The target is Tubulin-specific chaperone A from Mesangiospermae: MATLRNLKIKTSTCKRIVKELRSYEKEVEKEAAKTANMKENGADPYDLKQQENVLAESRMMVPDCHKRLETALADLKATLVL

The starting antibody Fv, with heavy (H:) and light (L:) chains each numbered sequentially: VH: QVQLQESGPGLVKPSETLSLTCTVSGFSVSDYNLHWVRQAPGKGLEWLGVIDDEGDTVYNTPFTSRLTISVDTSKNQFSLKLSSVTAADTAVYYCARSDIVVFAHWGQGTLVTVSS VL: EIVLTQSPDFQSVTPKEKVTITCRASQSVFRFLHWYQQKPDQSPKLLIKHAKVLESGIPSRFSGSGSGTDFTLTINSLEAEDAATYYCQQALARPLTFGQGTKLEIK

All structures and binding outcomes here are computer predictions, not measurements.

## Step 1: Histidine at L:94

What's the verdict on L:p.Arg94His? Neutral: predicted binding is about the same. In CDR-L3, L:Arg94 rests against the target's Arg16, putting like charges close together. Histidine keeps that contact and is usually uncharged, but any relief from repulsion brings no clear benefit, so arginine stays.

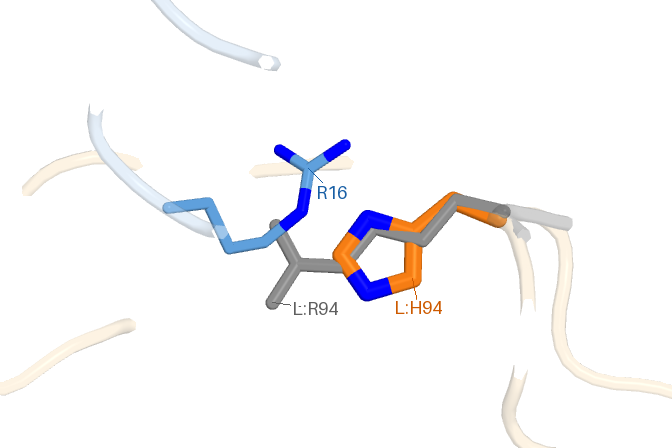
L:p.Arg94His beside target Arg16, with the old side chain gray, the new one orange and the target blue. Only one of the repeated predictions is pictured each time, with dashes for its possible hydrogen bonds; the discussion ignores those that don't recur across predictions.

## Step 2: Arginine at H:101

Does binding survive H:p.Val101Arg intact? No, it is predicted to weaken sharply. H:Val101, in CDR-H3, sits against the target's Glu20. Arginine might seem a natural partner for that acid, yet the variant cannot be placed reliably on the target. The long side chain may simply lack room.

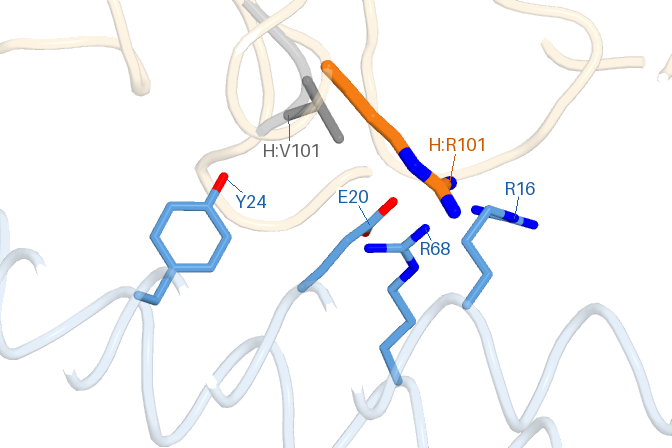
H:p.Val101Arg laid onto the earlier design's pose, with target Arg16, Glu20, Tyr24 and Arg68.

## Step 3: Aspartate at H:100

Would the H:p.Ile100Asp variant outcompete the best design so far? No, it is expected to lose by a wide margin. H:Ile100 of CDR-H3 lies across Glu20, Ser23 and Tyr24 on a target helix. Aspartate yields no dependable binding arrangement, plausibly because it removes hydrophobic surface and brings a negative charge near Glu20.

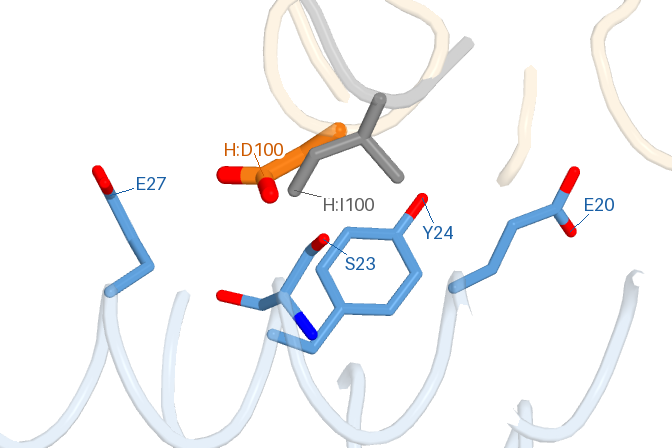
H:p.Ile100Asp with target Glu20, Ser23, Tyr24 and Glu27.

## Step 4: Lysine at L:94

How is the thermodynamic favourability of binding affected by L:p.Arg94Lys? It goes down in the prediction. Where arginine leans on the target's Arg16, lysine only grazes Arg16 and Glu20. Since histidine keeps the contact and is tolerated, packing may matter more than charge here.

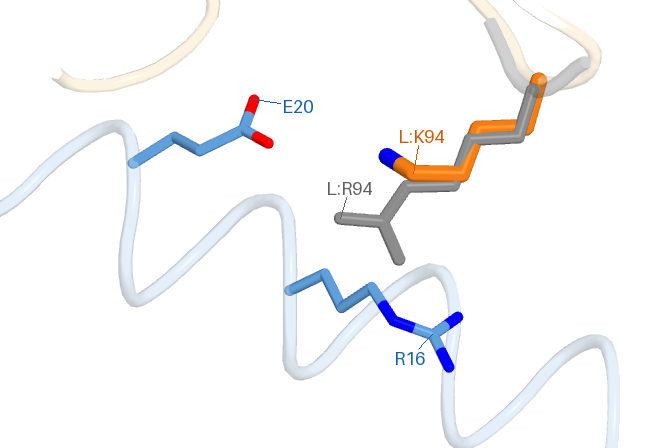
L:p.Arg94Lys with target Arg16 and Glu20.

## Step 5: Phenylalanine at H:100

How does H:p.Ile100Phe change affinity for the target? It lowers predicted affinity greatly. Isoleucine's fit against target Glu20, Ser23 and Tyr24 gives way to a complex too uncertain to interpret. Both residues are hydrophobic, which suggests that the ring is the wrong size or shape for this spot.

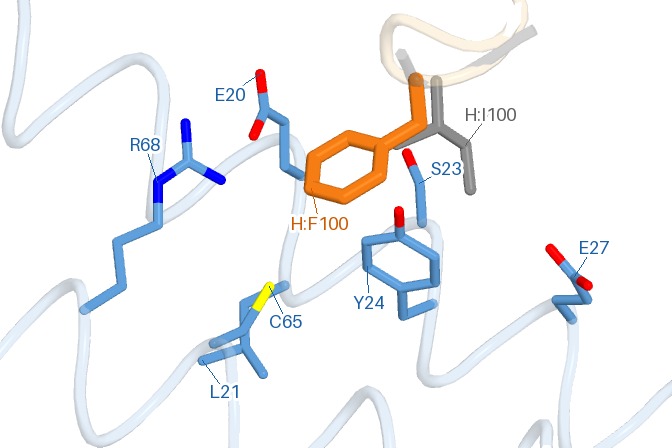
H:p.Ile100Phe superimposed on the earlier design's pose, with target residues including Glu20, Ser23 and Tyr24.

## Step 6: Arginine at L:52

What's the verdict on L:p.Lys52Arg? Neutral, with modelled binding essentially unchanged. L:Lys52 in CDR-L2 touches the target's Glu57. Arginine keeps the contact and adds a salt bridge, and L:Arg31 also pairs with Glu57. The cost of drawing these charges out of water may cancel their attraction. Lysine stays.

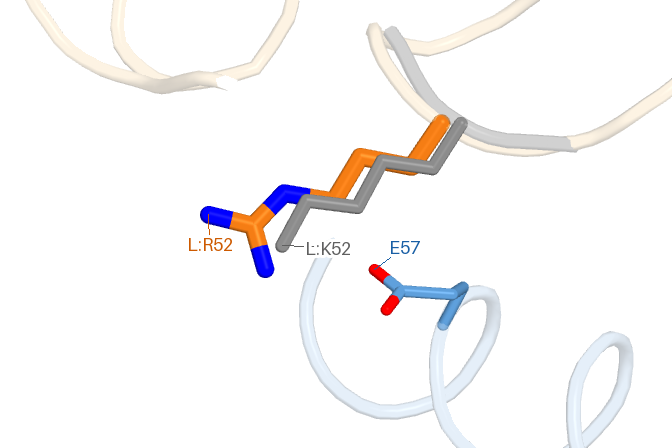
L:p.Lys52Arg beside target Glu57.

## Step 7: Threonine at H:101

Does binding survive H:p.Val101Thr intact? Yes, and it is predicted to improve. Threonine is about valine's size, with a hydroxyl in place of a methyl group. Its contact shifts from the target's Glu20 to Tyr24, where it both packs and forms a hydrogen bond. Gaining that bond without extra bulk probably explains the benefit, and the replacement is carried forward.

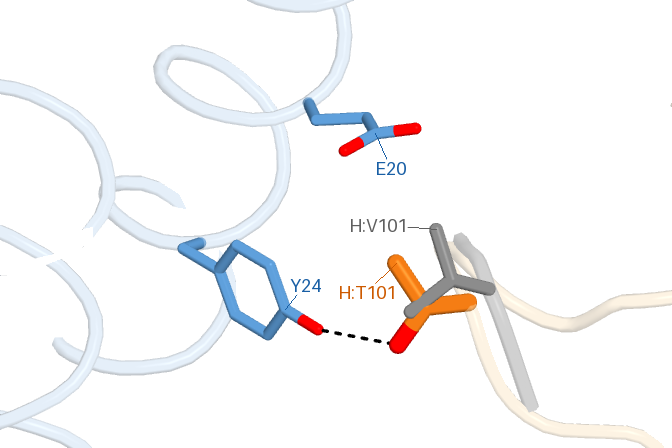
H:p.Val101Thr with target Glu20 and Tyr24.

## Step 8: Larger residues in CDR-L2 and CDR-L3

Would L:p.Lys52Arg + L:p.Val53Tyr + L:p.Arg94Trp outcompete the best design so far? No, this variant is predicted to lose heavily. L:Arg52 leaves the target's Glu57 and only brushes Met60. L:Tyr53 touches Glu57 but lacks the contact that valine has with target Val54, while L:Trp94 remains against Arg16. Elsewhere, H:Asp52 gains a salt bridge to target Lys19.

Crowding in CDR-L2 is one possible cause. L:p.Lys52Arg is harmless alone in the earlier background, but the effects cannot be separated here, and none of the replacements is kept.

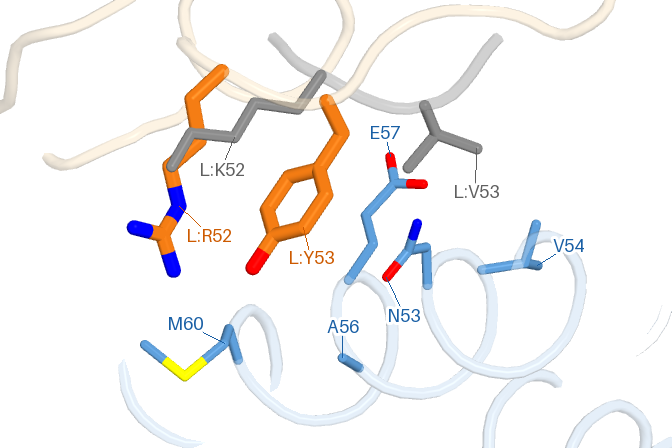
L:p.Lys52Arg + L:p.Val53Tyr with target residues including Val54, Glu57 and Met60.

## Step 9: Alanine at H:101

How does the favourability of binding respond to H:p.Thr101Ala? It is computed to fall steeply. Alanine makes no lasting contact with the target, giving up threonine's hydrogen bond and packing with Tyr24. L:Arg31 also loses its backbone hydrogen bond to target Asp64. Taken with the arginine variant, this suggests a narrow size window at H:101.

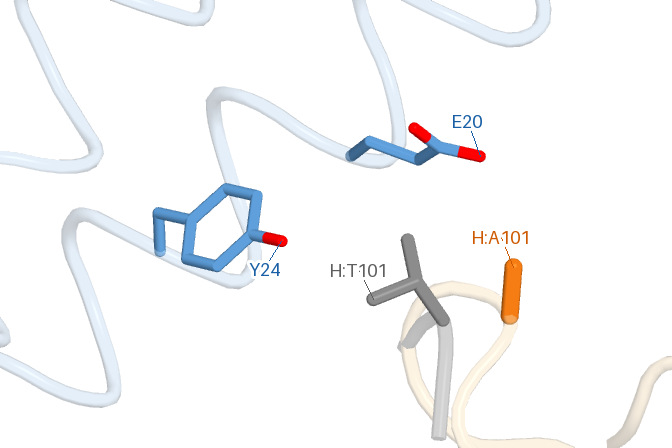
H:p.Thr101Ala with target Glu20 and Tyr24.

## Step 10: Glutamate at L:31

How does L:p.Arg31Glu change affinity? Predicted affinity drops a long way. L:Arg31 in CDR-L1 lies along the target's Met60 and Met61 and holds Asp64 through a salt bridge and a backbone hydrogen bond. With glutamate, no trustworthy pose emerges. Reversing the charge probably turns attraction to Asp64 into repulsion.

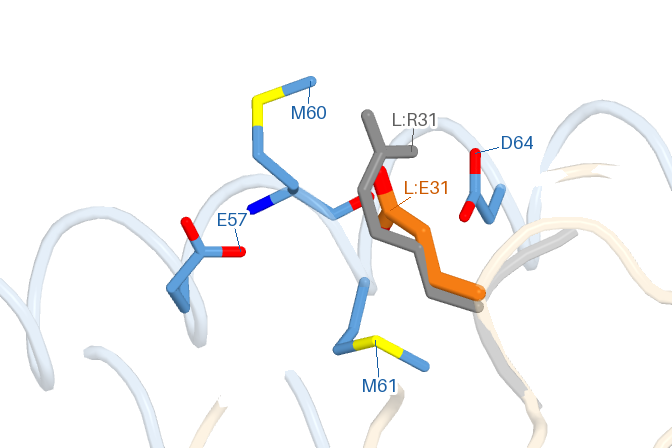
L:p.Arg31Glu laid onto the earlier design's pose, with target Glu57, Met60, Met61 and Asp64.

## Step 11: Replacements in CDR-H3, CDR-L1 and CDR-L3

What's the verdict on H:p.Ser98Thr + L:p.Phe30Leu + L:p.Leu92Tyr? Favourable: predicted binding improves. H:98 has no persistent target contact as either serine or threonine. L:Leu30 keeps phenylalanine's contacts with target Asp64 and Lys67 but no longer reaches Arg68. L:Tyr92, like the leucine before it, rests on Arg68 and hydrogen bonds to it through the backbone. L:Arg31 gains packing against Asp64.

A smaller residue at L:30 and a larger one at L:92 may settle the loops better around this helix, though no single replacement can take the credit. All three are carried forward.

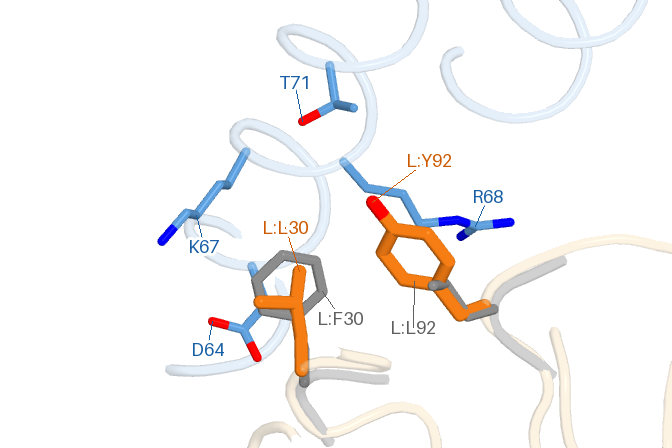
L:p.Phe30Leu + L:p.Leu92Tyr with target Asp64, Lys67, Arg68 and Thr71.

## Step 12: Glutamine at H:100

Does binding survive H:p.Ile100Gln intact? No, it weakens in the prediction. Glutamine hydrogen bonds to the target's Ser23 and Glu27, and through its backbone to Tyr24. It still lies against Tyr24, but isoleucine's packing with Glu20 and Ser23 is gone, as is that of H:Thr101 with Tyr24. The new bonds apparently do not repay the lost fit.

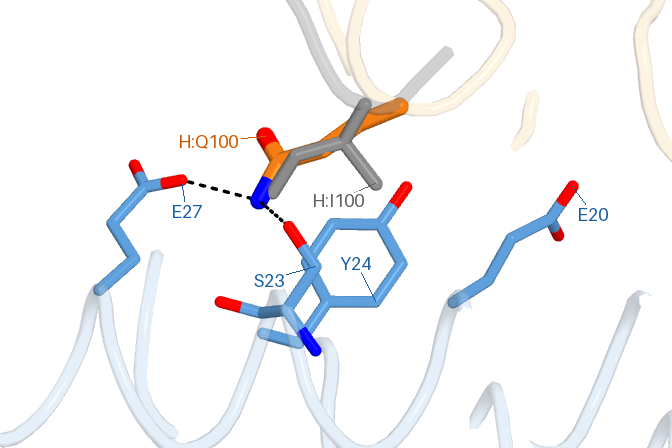
H:p.Ile100Gln with target Glu20, Ser23, Tyr24 and Glu27.

## Step 13: Histidine at L:30

Would the L:p.Leu30His variant outcompete the best design so far? No, it is expected to lose. Histidine touches the same target residues as leucine, Asp64 and Lys67, so the contacts do not explain the difference. Partly burying a polar ring may carry a cost. Leucine stays.

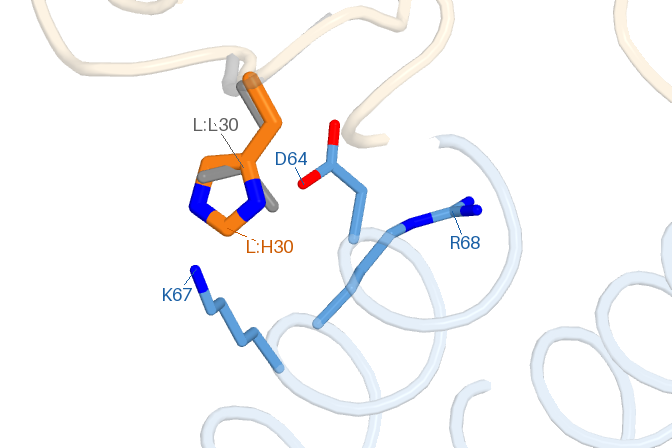
L:p.Leu30His with target Asp64, Lys67 and Arg68.

## Step 14: Asparagine at H:100

How is the favourability of binding affected by H:p.Ile100Asn? It is predicted to go down sharply. Asparagine hydrogen bonds to target Ser23 and Glu27, but of isoleucine's packing partners it retains only Tyr24. L:Arg31 also loses its packing against Asp64. As with glutamine, polar bonds seem a poor substitute for a snug hydrophobic side chain.

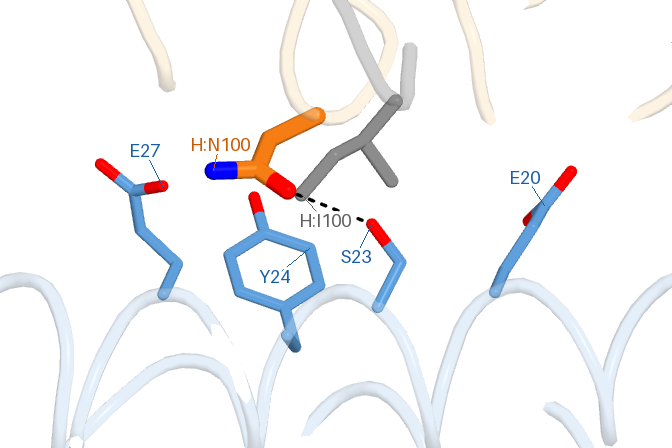
H:p.Ile100Asn with target Glu20, Ser23, Tyr24 and Glu27.

## Step 15: Glutamate at H:58

How does H:p.Val58Glu change affinity for the target? It raises predicted affinity. H:Val58 in CDR-H2 has no stable contact with the target, whereas glutamate just reaches Arg16. Elsewhere, L:Ala91 gains a backbone hydrogen bond to target Arg68. No new salt bridge appears, so the benefit may come from longer-range attraction to Arg16 or a small shift in how the antibody sits. The replacement is kept.

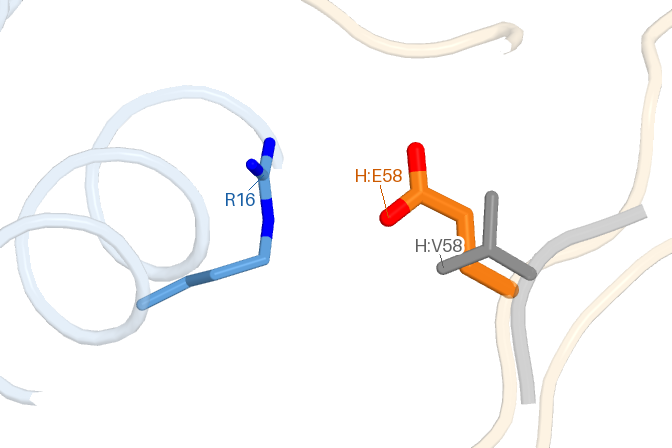
H:p.Val58Glu near target Arg16.

## What this target wants

The best design overall carries H:p.Val58Glu + H:p.Ser98Thr + H:p.Val101Thr + L:p.Phe30Leu + L:p.Leu92Tyr. It is predicted to bind far better than the start, with a confidently modelled interface.

Its sequence is: VH: QVQLQESGPGLVKPSETLSLTCTVSGFSVSDYNLHWVRQAPGKGLEWLGVIDDEGDTEYNTPFTSRLTISVDTSKNQFSLKLSSVTAADTAVYYCARTDITVFAHWGQGTLVTVSS VL: EIVLTQSPDFQSVTPKEKVTITCRASQSVLRFLHWYQQKPDQSPKLLIKHAKVLESGIPSRFSGSGSGTDFTLTINSLEAEDAATYYCQQAYARPLTFGQGTKLEIK

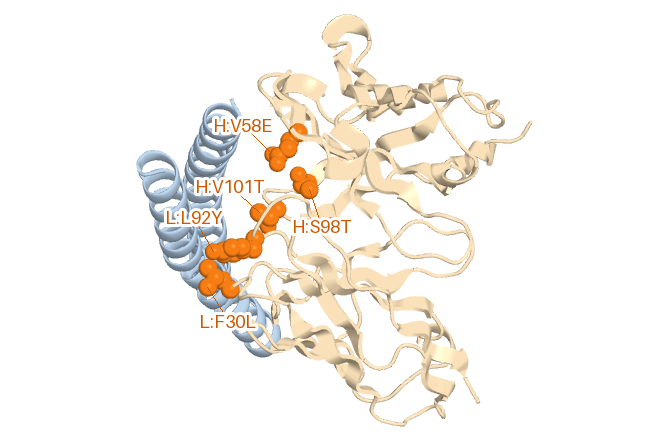
The final complex, with the target pale blue, the binder pale orange and side chains that differ from the start as orange spheres.

The predictions favour a close fit around the target's Tyr24: branched, hydrophobic isoleucine at H:100 and small, hydrogen-bonding threonine at H:101. The rings of L:Phe32 and L:His50 also meet Tyr24 and Met61, while H:Asp53 and H:Glu54 form salt bridges with Lys19, although no step tests those binder positions.

Around the target's Asp64 and Arg68, they favour positively charged arginine at L:31, along with leucine at L:30 and tyrosine at L:92 as part of a combined change. The CDR-L3 backbone supplies hydrogen bonds to Arg68. Near the target's Arg16, they favour glutamate at H:58 and a residue that stays in contact at L:94, such as arginine or histidine.

The predictions argue against polar or aromatic replacements at H:100, much larger or smaller residues at H:101, a negative charge at L:31, histidine at L:30, lysine at L:94, and enlarging L:52, L:53 and L:94 together. On this helical surface, extra hydrogen bonds and salt bridges do not guarantee a predicted gain, especially when they come at the expense of packing.